Client: The target is a DUF2507 domain-containing protein from Bacillaceae.

Target sequence: MSDLTSLEEKTQVESDPLTVPAYGYELIREILIPELLGRDTPDLLYWAGKRIARLFPLNAVEEAYAFFQKVGWGNLEVVKQTKNEIIYQLSSELIEKRLKEKGKCTFQLEAGYLAQQYEQTKKVIAEAFEDPKRKEKKVTITVRWDSKDPIEE

Starting binder: MSEREAALAILRQLQILARLIHDSLEWHLRHRPGISGAERREIQRLARHIQGVRRRLARLIREVS

Consultant: All structures and binding outcomes here are a computer model's predictions, not measurements.

Client: What happens with I21→M, S24→M and L46→R in the binder?

Consultant: That design is expected to be a much weaker binder, so the start remains the incumbent. Originally, I21 rests against target L44 and A48, S24 hydrogen-bonds to the backbone of target W47, and L46 meets target D40, D43 and L44. The changed binder cannot be placed reliably, so its contacts are unknown.

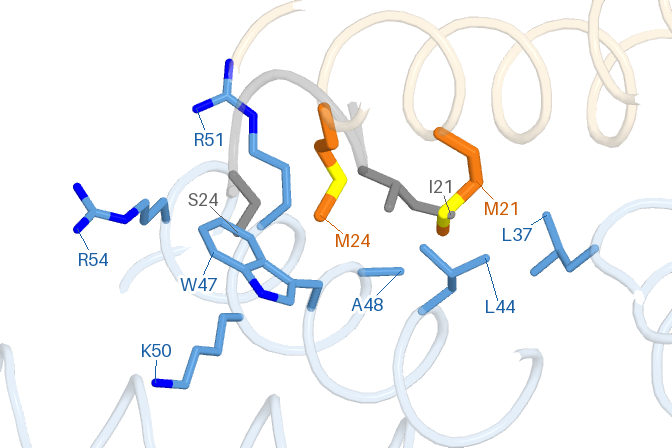
Binder I21→M and S24→M near target L44, W47 and A48, with old side chains gray, new ones orange and target residues blue. In every panel, a dashed line is a polar contact in that particular model; the text follows the consensus of the predictions, so the two can differ.

Client: And S24→E, H28→S and E39→K?

Consultant: A stronger binder is expected, and this becomes the incumbent. E24 lies along target W47, K50, R51 and R54, forming a salt bridge with that R54. S28 touches target W47 as histidine does, while K39 adds a salt bridge to target E127. Charge pairing probably helps, though no single change can take the credit.

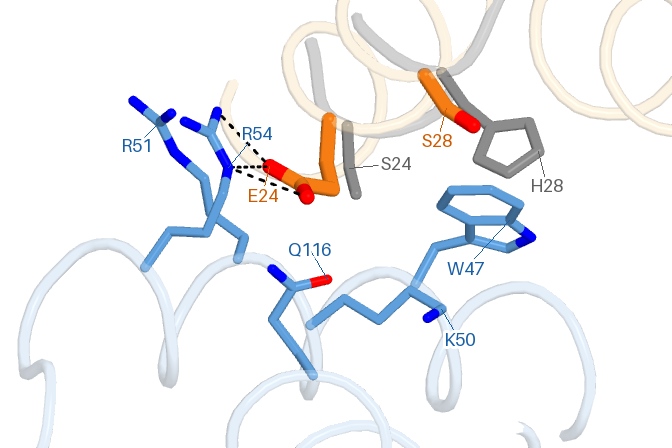
Binder S24→E and H28→S with target W47, K50, R51 and R54.

Client: What about E24→Q, L25→I and L46→K?

Consultant: Expect a much weaker binder. Neutral Q24 reduces the salt bridge with target R54 to a hydrogen bond, and I25 still meets target W47. K46 pairs with target D43 but leaves target L44. Binder S28, K39 and H49 also lose interactions, so the cost may be shared.

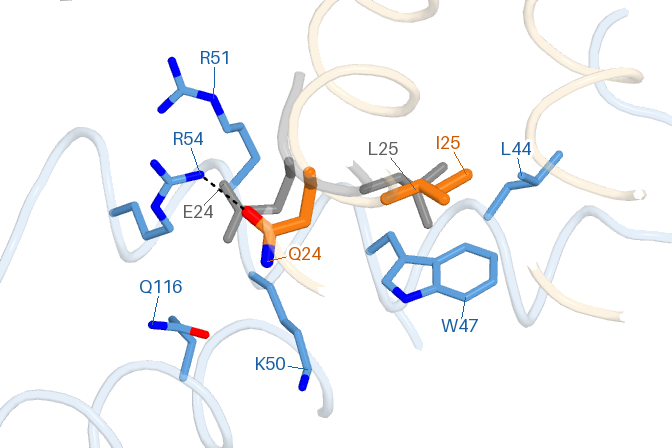
Binder E24→Q and L25→I beside target W47, R51 and R54.

Client: How does E24→R do alone?

Consultant: It is expected to bind far more weakly. Arginine keeps contact with target W47 and hydrogen-bonds to target Q116, but the bridge to target R54 disappears. I infer that this basic patch prefers an acidic partner.

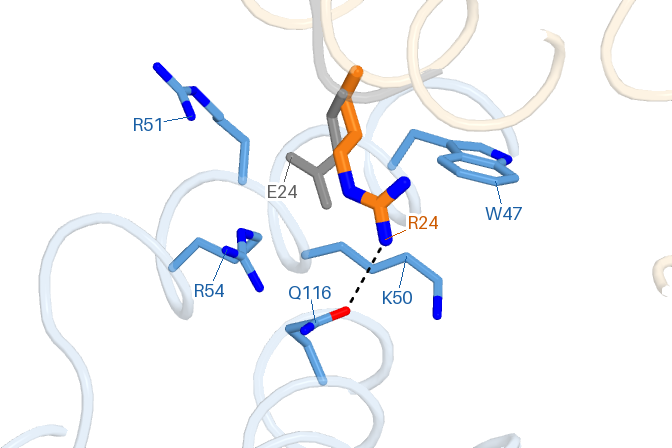
Binder E24→R among target W47, R54 and Q116.

Client: What of L14→H, I43→M and L57→F?

Consultant: The prediction is a much weaker binder. H14 and F57 stay against target L36, H14 also reaches target L32, and M43 stays on target W47. Binder V53, however, loses target L36. A polar histidine or bulky phenylalanine may fit this greasy surface poorly.

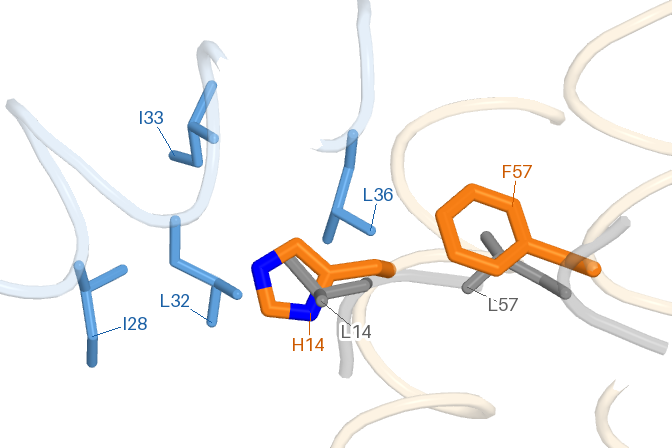
Binder L14→H and L57→F near target L32, I33 and L36.

Client: Suppose the binder takes S2→T, E24→G and R54→M.

Consultant: Much weaker binding is expected. Binder positions 2 and 54 have no consistent target contact before or after. Glycine only grazes target W47 and cannot bridge to target R54, making it the likeliest cause; it also tends to destabilize helices.

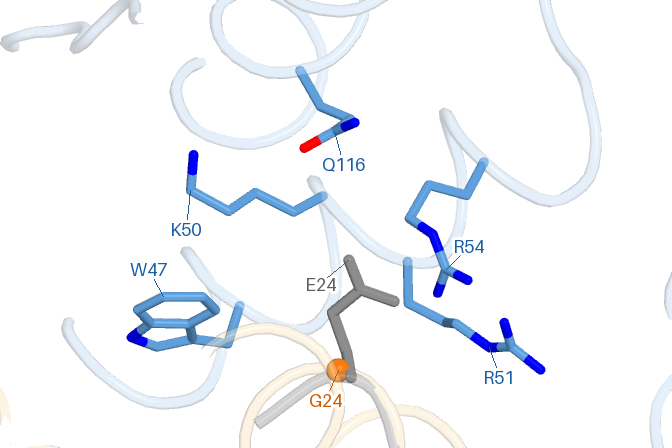
Binder E24→G opposite target W47, K50, R51 and R54.

Client: And L17→W, H49→N and L57→V?

Consultant: This design is expected to be a weaker binder. W17 extends beyond target I33 to L45, A48 and L109, and V57 retains target L36. N49 keeps the hydrogen bond to target D40 but drops the one to target L37's backbone, and binder K39 loses its salt bridge. Those losses may outweigh the tryptophan's added reach.

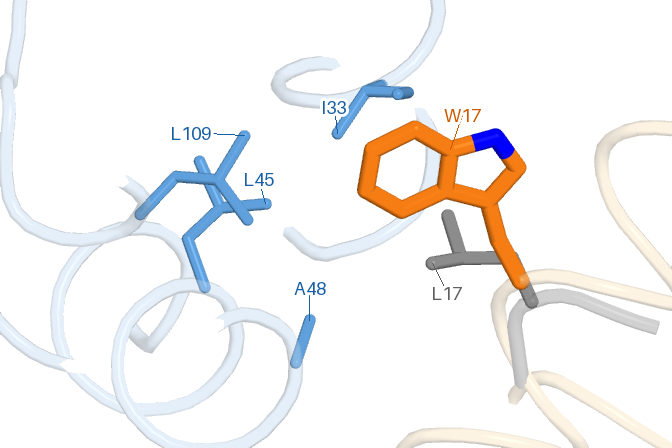
Binder L17→W amid target I33, L45, A48 and L109.

Client: What does I43→R do?

Consultant: It gives an expected stronger binder, the new incumbent. Both side chains lie against target W47, but arginine could add a cation–π attraction to the ring. Elsewhere, binder L14 gains target L32, and binder R32 gains target I125 and I151, so the benefit may be partly indirect.

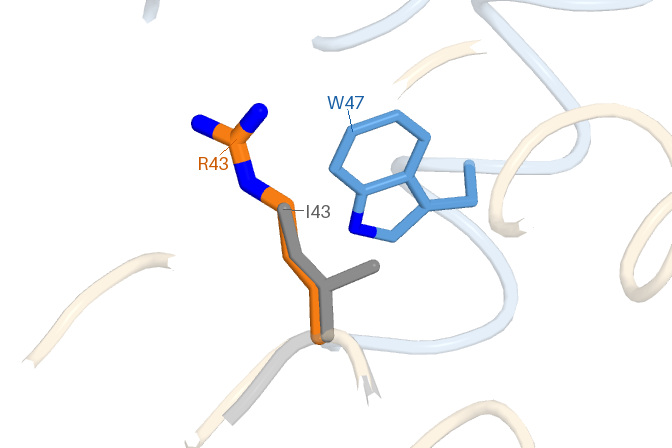
Binder I43→R beside target W47.

Client: How about R45→Q?

Consultant: Binding is expected to weaken. R45 forms a salt bridge with target D40, whereas glutamine hardly reaches it, which suggests the charge pair is useful.

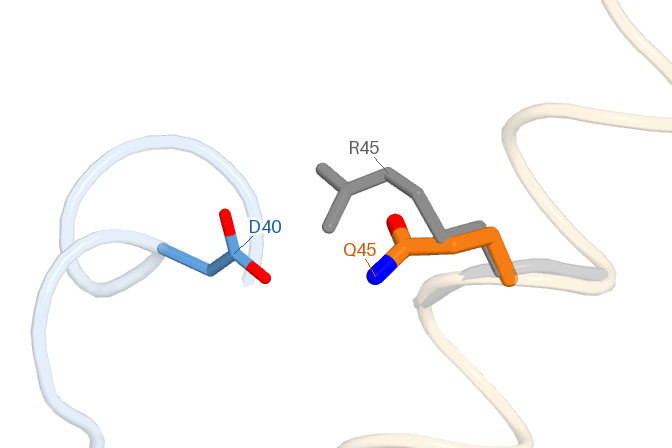
Binder R45→Q beside target D40.

Client: What comes of S2→T, H31→N, A47→L and L60→M?

Consultant: Together they are expected to make a stronger binder, and all carry into the incumbent. None of these binder positions consistently touches the target before or after, so the contacts do not explain the gain.

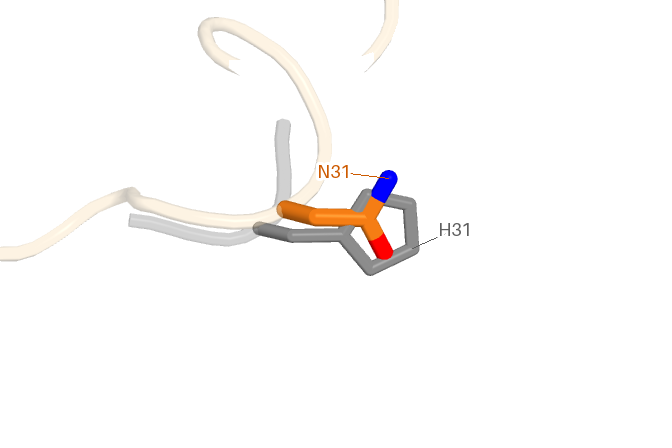
Binder H31→N, with no target residue near enough to show.

Client: And A7→V, H22→N and E24→G?

Consultant: That is predicted to be a weaker binder. Positions 7 and 22 make no lasting target contact either way. In this incumbent E24 bridges to target R51 and R54; glycine gives that up and merely brushes target W47, probably explaining the decline.

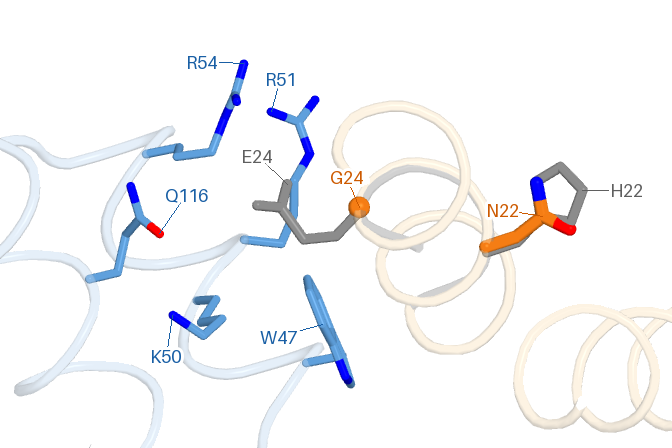
Binder E24→G and H22→N, with target W47, R51 and R54.

Client: What about L14→R, D23→R, R56→K and L57→R?

Consultant: A far weaker binder is expected. R14 and R57 remain against target L36, and R14 adds a hydrogen bond to target L32's backbone. Position 23 still only skims target R51, and position 56 loses its faint touch on target L36. Putting charges on a hydrophobic patch is a plausible cost.

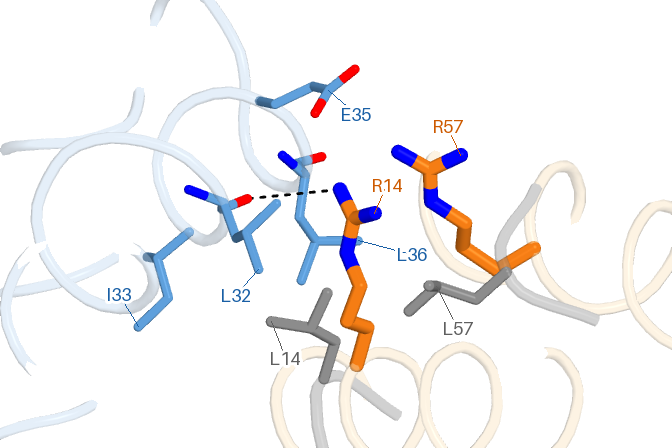
Binder L14→R and L57→R near target L32, E35 and L36.

Client: How do E24→G, S28→E and K39→R fare?

Consultant: They are expected to yield a weaker binder. E28 preserves the contact with target W47, and R39 the bridge to target E127. The clearest loss is again E24's pairing with target R51 and R54.

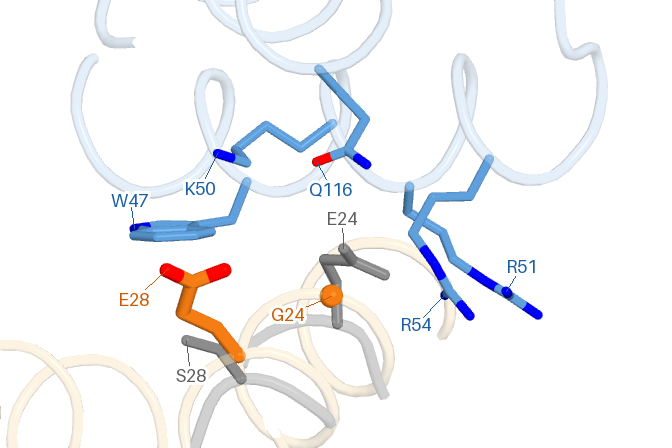
Binder E24→G and S28→E facing target W47, R51 and R54.

Client: And R43→Y?

Consultant: Expected binding is much weaker. Tyrosine still lies against target W47 but lacks the positive charge, and binder R32 now sits near the like-charged target K50. Touching the ring is apparently not enough.

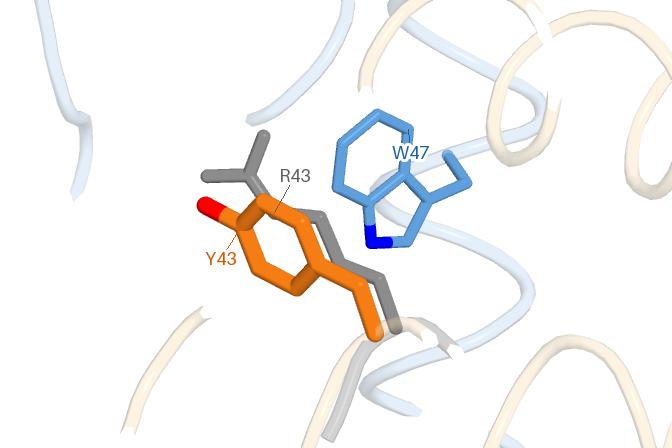
Binder R43→Y next to target W47.

Client: What happens with L17→A, E24→R, K39→R and E42→N?

Consultant: The design is expected to be a far weaker binder. A17 no longer reaches target I33. R24 hydrogen-bonds to target Q116 but trades its salt bridges for a position near the positive target K50. R39 keeps target E127, and N42 removes a like-charge encounter with target D43, evidently without compensating.

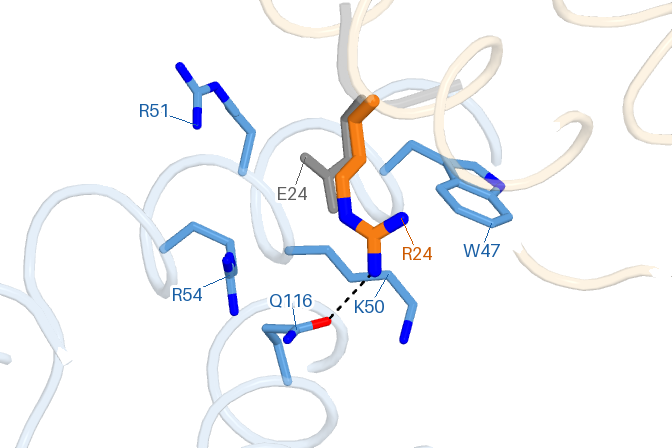
Binder E24→R near target W47, K50 and Q116.

Client: And E24→R by itself on this incumbent?

Consultant: Again, a much weaker binder is expected. Despite a hydrogen bond to target Q116, arginine replaces the salt bridges with likely repulsion from target K50 and R54. Binder W27 also loses contact with target R54.

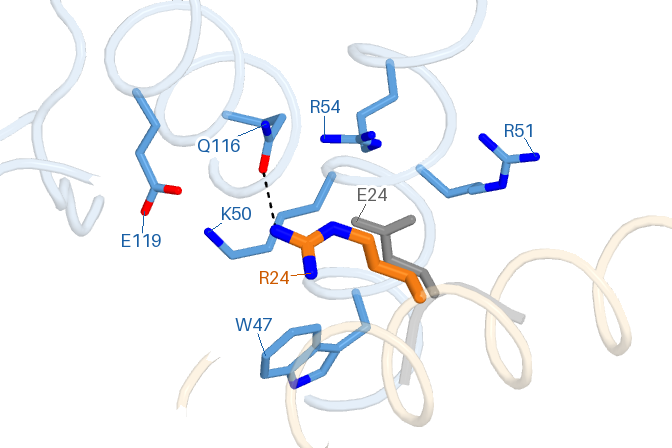
Binder E24→R with target K50, R51, R54 and Q116.

Client: Which design comes out best?

Consultant: The incumbent carrying S2→T, S24→E, H28→S, H31→N, E39→K, I43→R, A47→L and L60→M. It is expected to be a much stronger binder than the start, and its interface is predicted with confidence.

Its sequence: MTEREAALAILRQLQILARLIHDELEWSLRNRPGISGAKRRERQRLLRHIQGVRRRLARMIREVS

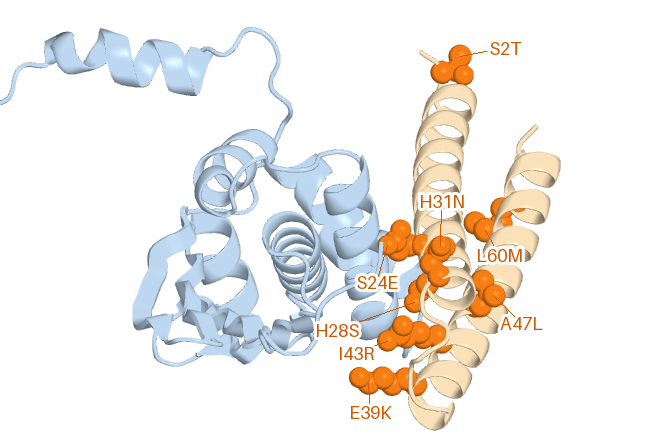
The whole final complex, target pale blue and binder pale orange, with side chains that differ from the start as orange spheres.

Client: So what does this target want?

Consultant: The predictions favor glutamate at binder position 24, facing target K50, R51 and R54; arginine at 43, against target W47; and arginine at 45, paired with target D40. Single changes support each. Binder K39 and R32 also pair with target E127 and E119, though their contributions are not isolated.

On the less direct evidence of combined changes, they favor keeping binder L14, L17, I21, L46 and L57 aliphatic over target I33, L36 and L44, and retaining binder H49's hydrogen bonds. They argue against arginine, glutamine or glycine at 24, tyrosine at 43, glutamine at 45, and charged replacements for the leucines covering the target's hydrophobic surface.